# Designing a minibinder against a SmpA/OmlA family protein

The target is a SmpA/OmlA family protein from Pseudomonadota.

Target sequence: MRIEPFFAAVLLSACGAAENLQQATTMDMIERQVRMPKEALALTRYSRFYTAAKSGEVIGTYVASAHNDLPVGQRRWVKDIYHLPAIDDGGCFIVNVIFDPKTNRVTQAFCNGVA

Starting binder: QETLSEILESGKRKPTRQEYIQFVLFLKDKGYISSEEAAEAMRDYKVFEKLYKKYSPYMEEYLKQ

This is the structural model for those sequences.
């Protein structure tokens, strides 16, 4: 009887859980340090969407309402930028966040413009 | 899915922030623009337009990544 296959199977099954943990850790890091714009609501008043850009930065888009079946105060990692909320106005109803994983810093947090 | 260059060259609509922000971040990551230049272009579409005119030759490189 060989024992080696059981270690390999356990390691392979953990890949999805590690990715989910990394995403959650990143969102936690962002949310601990983000300074919301002065005119914005508190962080918890937003449904919050995140993804990684091809360059590696994490982009956050926060909506001051339920959006795409995500309630206010909840957060979601989406698969790419085309699944982020595509809203270009609305002022501080929409907040944009950029996080640089190379420095572990939120580098931008700003409201949309108004029409 | 329209590419950023198709949207900009057609002129039929303005790209969304999500559509142009990755090109801005690409330019910053490659060192073609500073962090300050990137921040301003992400926040202000008129600044992005000026940046695009200057850095449009890099669009082909961006689209290939």
């Amino acid at each position: 009887m060989r024992i080696e296959p059981f270690f390999a199977a356990v390691l392979l099954s953990a890949c999805g859980a590690a990715e989910n943990l990394q995403q959650a850790t990143t969102m936690d890091m962002i949310e601990r340090q983000v300074r919301m714009p002065k005119e914005a609501l508190a962080l918890t008043r937003y449904s919050r969407f995140y993804t990684a850009a091809k360059s590696g930065e994490v982009i956050g888009t926060y909506v001051a309402s339920a959006h795409n079946d995500l309630p206010v105060g909840q957060r979601r990692w989406v698969k790419d930028i085309y699944h982020l909320p595509a809203i270009d106005d609305g002022g501080c109803f929409i907040v944009n966040v950029i996080f640089d994983p190379k420095t572990n810093r939120v580098t931008q947090a700003f409201c949309n413009g108004v029409a | 899915q329209e590419t950023l260059s198709e949207i900009l060259e057609s002129g039929k609509r303005k790209p969304t922030r999500q559509e142009y922000i990755q090109f801005v971040l690409f330019l910053k990551d490659k060192g073609y623009i500073s962090s300050e230049e990137a921040a301003e272009a992400m926040r202000d579409y008129k600044v992005f337009e000026k940046l695009y005119k200057k850095y449009s030759p890099y669009m082909e490189e961006y689209l290939k990544q």

Every structure and binding change described here comes from a computational prediction, not a measurement.

## 1. Gln22Asp and Leu25Ser

Gln22Asp with Leu25Ser makes predicted binding much weaker, leaving no reliable pose. In the parent sequence, both positions sit on the binder's second helix. Gln22 rests against the target's Ala53 and Ile81 and hydrogen-bonds to its Lys54 backbone, while Leu25 covers its Glu57 and Ile59. Shorter polar side chains probably fill this surface poorly, though either mutation could be responsible.

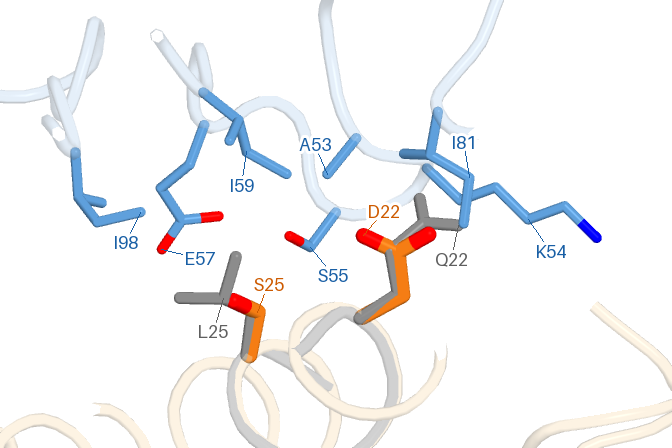
Gln22Asp and Leu25Ser laid onto the parent pose near Ala53, Lys54, Glu57, Ile59 and Ile81, with old side chains gray, new ones orange and target residues blue. Only one of the repeated predictions is pictured each time, with dashes for its possible hydrogen bonds; only those that persist from model to model count as bonds in the text.

## 2. Arg17Gln

Arg17Gln loosens the binder's predicted hold. Also on the second helix, Arg17 lies against the target's Phe110, hydrogen-bonds to Asn112 and makes a backbone hydrogen bond with Asp88. Glutamine merely leans on Asn112, suggesting that arginine's reach and charged tip matter here.

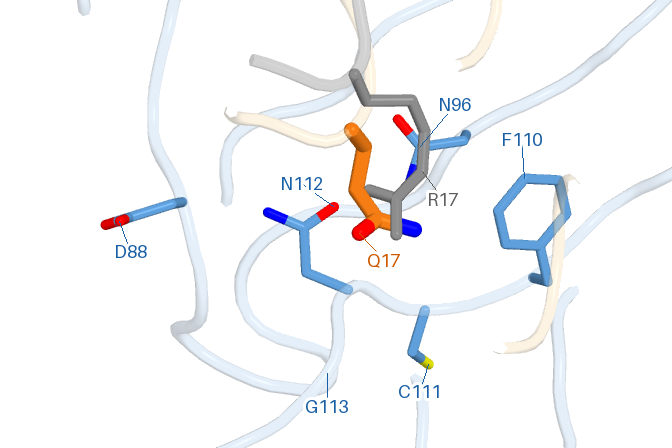
Arg17Gln beside the target's Asp88, Phe110 and Asn112.

## 3. Tyr55Asn

For Tyr55Asn, the computed change in binding is essentially nil. Neither side chain at this position on the binder's fourth helix keeps in contact with the target, which likely explains the tolerance. The parent sequence stays as it is.

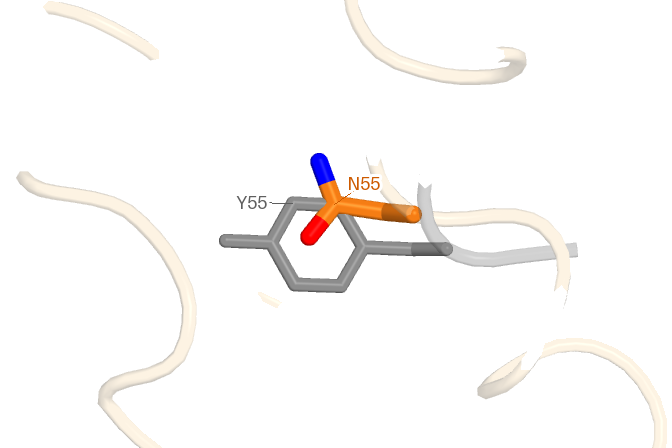
Tyr55Asn, with no target residue near enough to draw.

## 4. Arg17Leu and Arg43Trp

Carrying Arg17Leu and Arg43Trp, the binder is predicted to interact far more weakly, and its placement becomes uncertain. Arg43, on the third helix, normally hydrogen-bonds to the target's Gln108 and flanks Phe110, as Arg17 does. The pair replaces two flexible, charged side chains with largely hydrophobic ones, plausibly sacrificing hydrogen bonds on both sides of that ring.

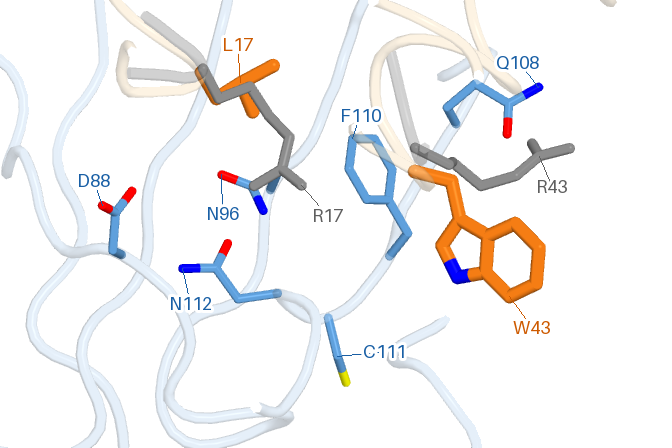
Arg17Leu and Arg43Trp near the target's Asp88, Gln108, Phe110 and Asn112.

## 5. Lys28Ala and Ala39Thr

Lys28Ala with Ala39Thr underperforms the parent sequence in predicted binding. On the second helix, alanine gives up Lys28's salt bridge to the target's Glu57. On the third, Thr39 packs and hydrogen-bonds with the target's Gln108, which Ala39 only grazes. The lost charge pair may outweigh that gain, but neither mutation is tested alone.

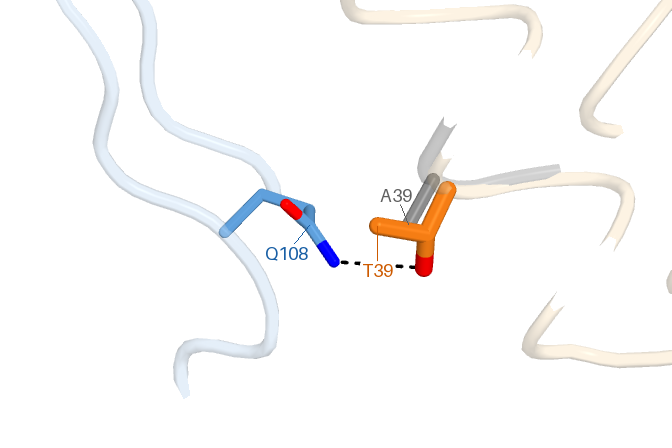
Ala39Thr beside the target's Gln108.

## 6. Arg43Tyr

The Arg43Tyr variant is likely to bind much less avidly than the parent sequence, and the model finds no convincing pose. An aromatic ring might seem a natural partner for the target's Phe110. However, rigid tyrosine may be unable to lie against it while also reaching Gln108, as flexible arginine does.

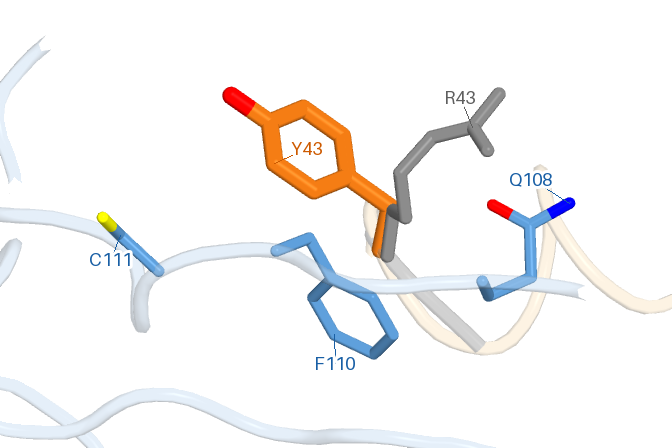
Arg43Tyr near the target's Gln108 and Phe110.

## 7. Arg43Ile

Arg43Ile makes predicted binding weaker. Isoleucine preserves the packing against the target's Phe110, but its side chain cannot hydrogen-bond to Gln108. Hydrophobic contact alone appears to do only part of arginine's job.

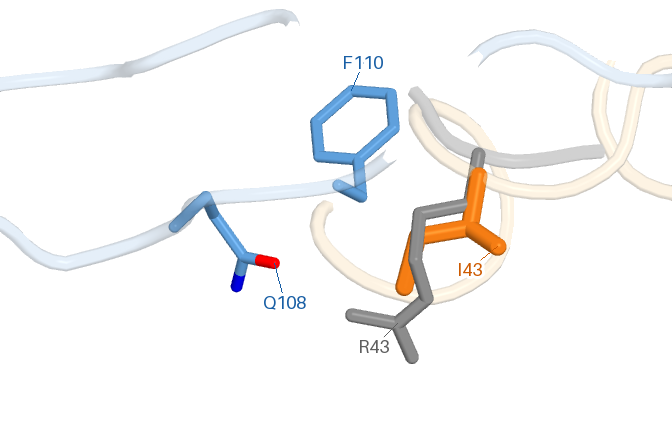
Arg43Ile beside the target's Gln108 and Phe110.

## 8. Arg17Glu and Ala39Pro

Arg17Glu with Ala39Pro leaves the modelled hold looser. Glu17 still hydrogen-bonds to the target's Asn112 and adds a bond to the Gly113 backbone, but it loses Asp88 and Phe110 and brings a negative charge close to Asp89. Pro39 rests on the target's Gln108, although proline can strain a helix.

Elsewhere, the binder's Lys14 pairs with Asp89 and its Ile21 meets Phe110, while its Gln1 leaves Tyr82 and its Gln22 loses the bond to Lys54. Repulsion from the target's acidic loop is one plausible cost among several.

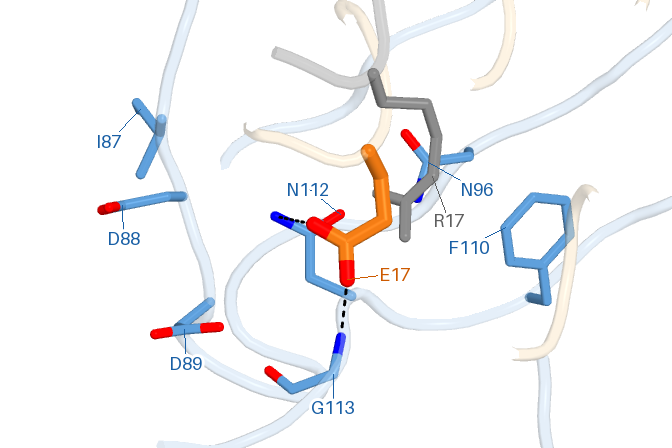
Arg17Glu near the target's Asp88, Asp89, Phe110, Asn112 and Gly113.

## 9. Arg17Lys and Met42Leu

With Arg17Lys and Met42Leu, computed binding decreases. Lys17 keeps the positive charge and the backbone bond with the target's Asp88, but loses Phe110 and Asn112. On the third helix, Leu42 touches Phe110, whereas Met42 lies against the target's Ile98 and Gln108. Both mutations are conservative, yet both shed contacts, so shape may matter as much as chemical class.

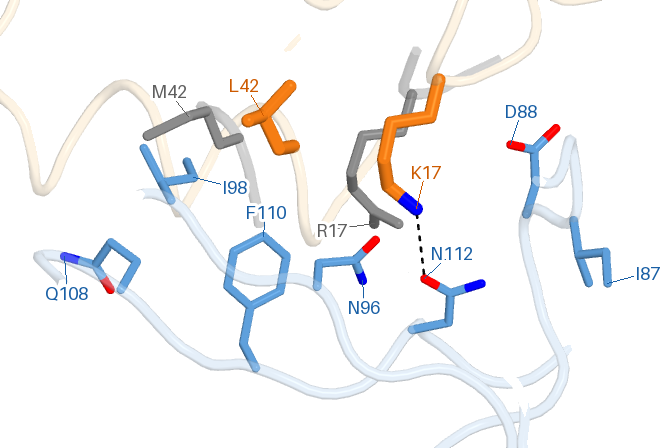
Arg17Lys and Met42Leu near the target's Asp88, Ile98, Gln108, Phe110 and Asn112.

## 10. Leu25Arg

Carrying Leu25Arg, the binder forms a far weaker predicted interaction, with no dependable pose. Arginine could in principle pair with the target's Glu57, but leucine also covers the hydrophobic Ile59. As with the earlier variant containing Ser25, the result suggests that this spot wants a nonpolar side chain.

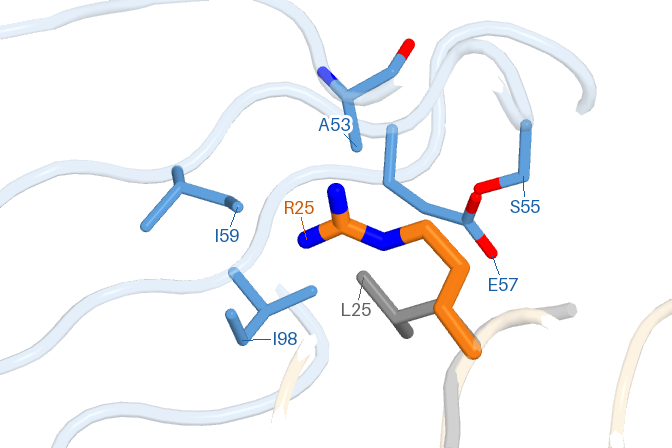
Leu25Arg laid onto the parent pose near the target's Glu57, Ile59 and Ile98.

## 11. Gln18Ala and Tyr55Asn

Gln18Ala with Tyr55Asn outperforms the parent sequence in predicted binding. Gln18, on the second helix, touches the target's Leu84 and hydrogen-bonds to its Pro85 backbone. With alanine there, the binder shifts, and Ala18 settles against Ile81 and Tyr82 on a target helix. Asn55 stays clear of the target and made no difference alone, so Gln18Ala is the probable cause, perhaps because a small side chain allows a closer fit.

In the new pose, the binder's Lys14 and Arg17 form salt bridges with the target's Asp88. Arg17 also gains Ala86 but loses Phe110 and its backbone bond with Asp88, and the binder's Gln1 leaves Tyr82. Both mutations enter the parent sequence.

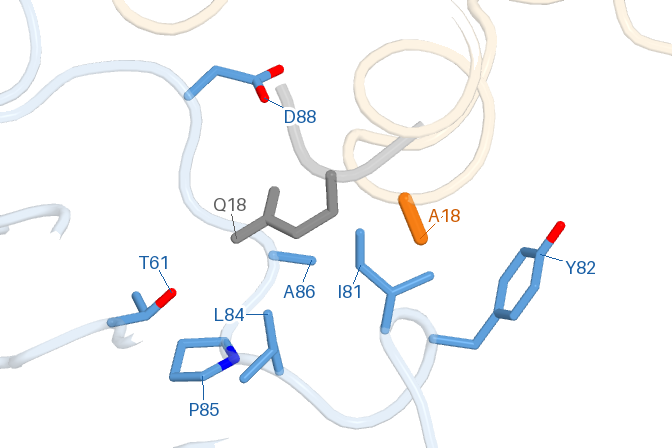
Gln18Ala near the target's Ile81, Tyr82, Leu84 and Pro85.

## 12. Gln22Ile and Leu25Asn

The variant with Gln22Ile and Leu25Asn is expected to bind far less avidly than the new parent sequence, and it has no well-defined pose. In that parent, Gln22 contacts the target's Ile81 and Tyr82, hydrogen-bonding to the latter, and Leu25 sits on Ile59. The mutations remove a hydrogen-bonding group at one site and put a polar group against a hydrophobic residue at the other. Either could be costly.

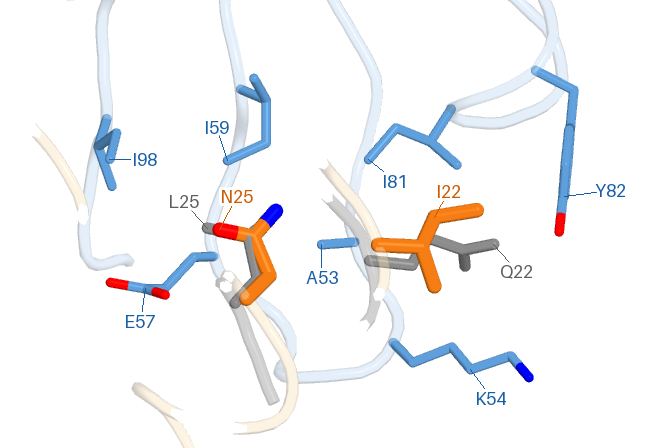
Gln22Ile and Leu25Asn laid onto the parent pose near the target's Ile59, Ile81 and Tyr82.

## 13. Gln1His

Gln1His makes predicted binding much stronger. At the binder's N-terminus, Gln1 has no lasting target contact in the parent sequence, whereas histidine packs against the target's Tyr82. Its flat ring plausibly suits that aromatic surface.

The pose shifts again, so the benefit may not be purely local. The binder's Thr16 takes over the contact with Ala86 from Arg17, which now lies against the target's Asn96 and Phe110. Both salt bridges to Asp88 disappear, suggesting that they are dispensable. His1 joins the parent sequence.

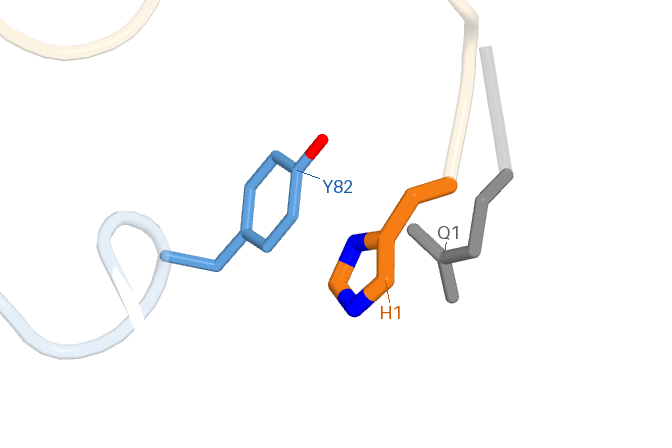
Gln1His beside the target's Tyr82, with the old binder laid onto the new pose.

## 14. Asp29Phe and Ala39Val

Asp29Phe with Ala39Val greatly loosens the predicted hold. On the second helix, Asp29 now sits near the target's like-charged Glu57, and phenylalanine removes that pairing and touches Ser55. Val39 adds packing on the target's Gln108 and Phe110.

These look like local gains, but the binder moves. Its His1 leaves Tyr82, Thr16 leaves Ala86, and Arg17 trades packing on Asn96 for a hydrogen bond. New contacts from the binder's Lys14 to Asp88 and Ala18 to Tyr82 apparently fail to compensate. The added bulk may displace a better arrangement.

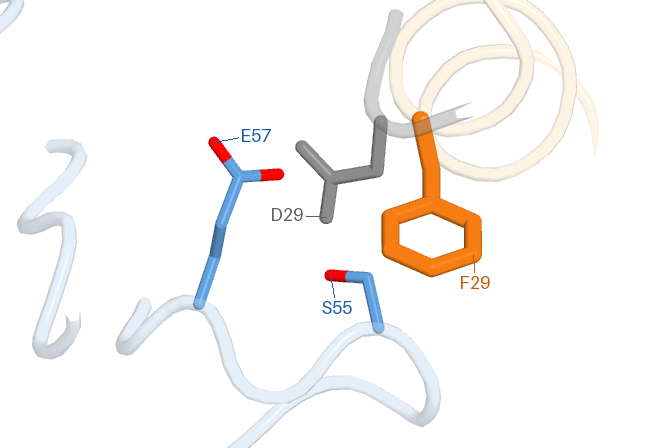
Asp29Phe near the target's Ser55 and Glu57.

## 15. Gln22Asn

With Gln22Asn, computed binding drops sharply. Like glutamine in the current pose, asparagine touches the target's Ala53, Lys54 and Ile81 and hydrogen-bonds to the Lys54 backbone. Elsewhere, the binder's Ala18 loses Ile81, its Asp29 moves from Glu57 to Ser55, and its Tyr62 and Gln65 gain backbone hydrogen bonds with Lys54. These contacts do not readily explain so large a loss, though a shorter side chain may strain the fit.

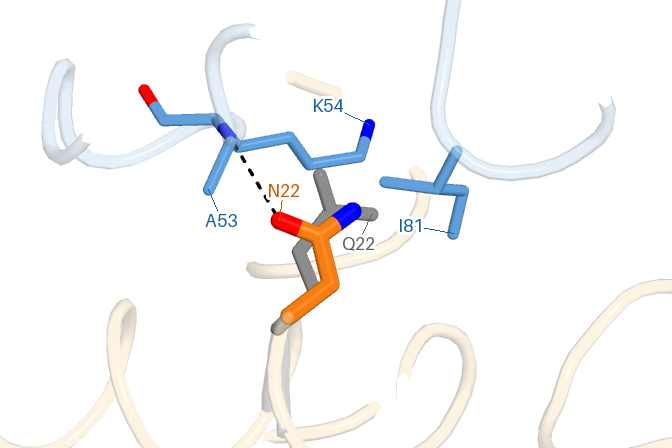
Gln22Asn beside the target's Ala53, Lys54 and Ile81.

## 16. Gln22Glu and Arg43Phe

Carrying Gln22Glu and Arg43Phe, the binder has a much weaker predicted interaction than the parent sequence. Glu22 retains glutamine's contacts but brings a charge alongside the target's nonpolar Ala53 and Ile81. Phe43 keeps the target's Phe110 and loses the hydrogen bond to Gln108, echoing Ile43. Their separate contributions are unknown.

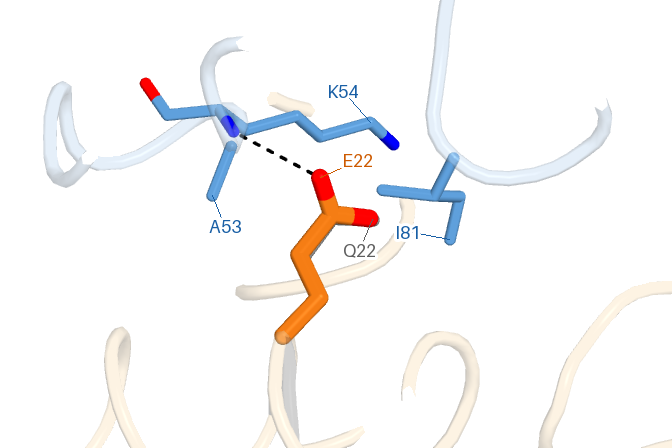
Gln22Glu beside the target's Ala53, Lys54 and Ile81.

## 17. Gln22Asn and Asp29Ser

Gln22Asn with Asp29Ser falls short of the parent sequence in predicted binding. Asn22 again keeps glutamine's contacts, and the binder's Tyr62 and Gln65 again gain backbone bonds with the target's Lys54. Ser29 only brushes the target's Ser55. The loss is smaller than with Gln22Asn alone, so serine seems to help in this background, possibly by removing a negative charge near the target's Glu57.

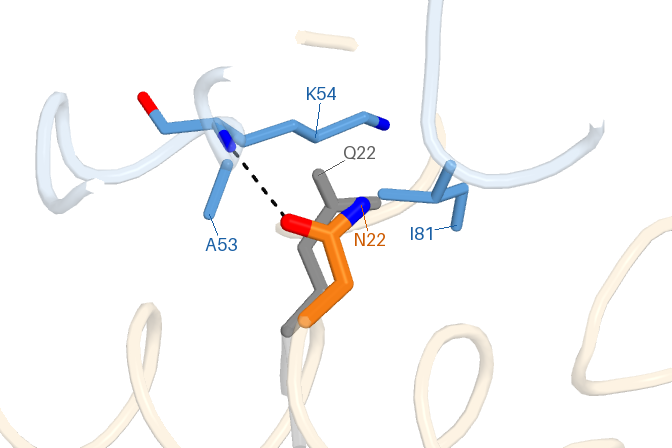
Gln22Asn, in the variant that also carries Asp29Ser, near the target's Ala53, Lys54 and Ile81.

## 18. Phe26Trp and Ala39Ser

The variant with Phe26Trp and Ala39Ser is likely to bind about as well as the parent sequence. On the second helix, Phe26 makes no persistent target contact, and tryptophan just skims the target's Ser55. Ser39 adds a hydrogen bond to Gln108, while the binder's Asp29 bonds to Ser55 and its Tyr62 to Lys54. The extra bonds bring no clear predicted gain, perhaps because exposed polar groups are equally content in water. Neither mutation is kept.

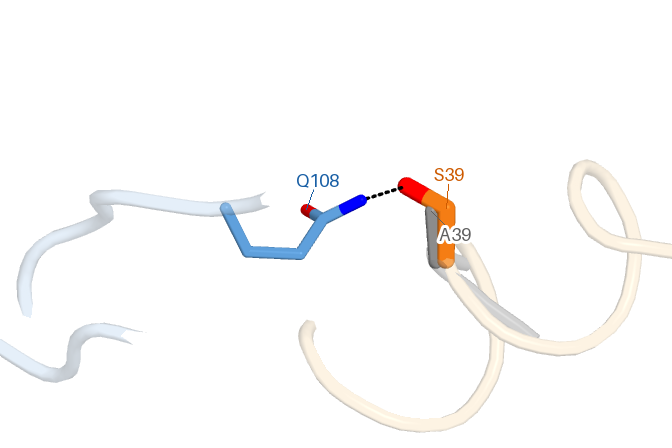
Ala39Ser beside the target's Gln108.

## What this target wants from a binder

The best design carries Gln1His, Gln18Ala and Tyr55Asn. It has a confidently modelled interface and is predicted to bind far better than the starting binder.

Final binder: HETLSEILESGKRKPTRAEYIQFVLFLKDKGYISSEEAAEAMRDYKVFEKLYKKNSPYMEEYLKQ

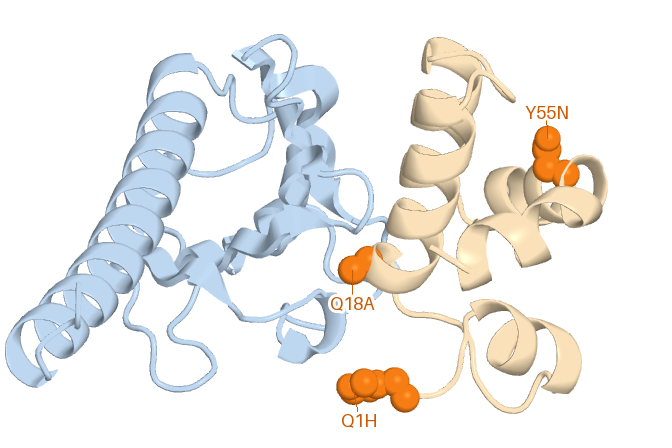
The final complex, with the target pale blue, the binder pale orange and side chains that differ from the start shown as orange spheres.

Around the target's Ile81 and Tyr82, the predictions favor a small alanine at binder position 18 and a histidine ring at position 1, with Glu19 also resting on Tyr82. Along the same helix, they favor glutamine at 22 to reach the target's Lys54 backbone, and nonpolar leucine at 25, which covers Ile59 together with the binder's Ile21. Positively charged Lys28 complements the target's Glu57.

Around the target's Phe110, they favor arginine at both 17 and 43, combining packing with hydrogen bonds to Asn112 and Gln108 respectively. The binder's Met42 adds hydrophobic contact with Ile98 and Phe110, while position 55 appears to matter little.

The predictions argue against replacing either arginine, shortening Gln22, or making position 25 polar or charged, although several of those mutations are tested only in pairs. Removing the charge at 29 with a small residue remains a possibility. Extra contacts at positions 26, 29 and 39 never yield a design that beats its parent, so the predictions favor preserving the overall fit over simply adding contacts.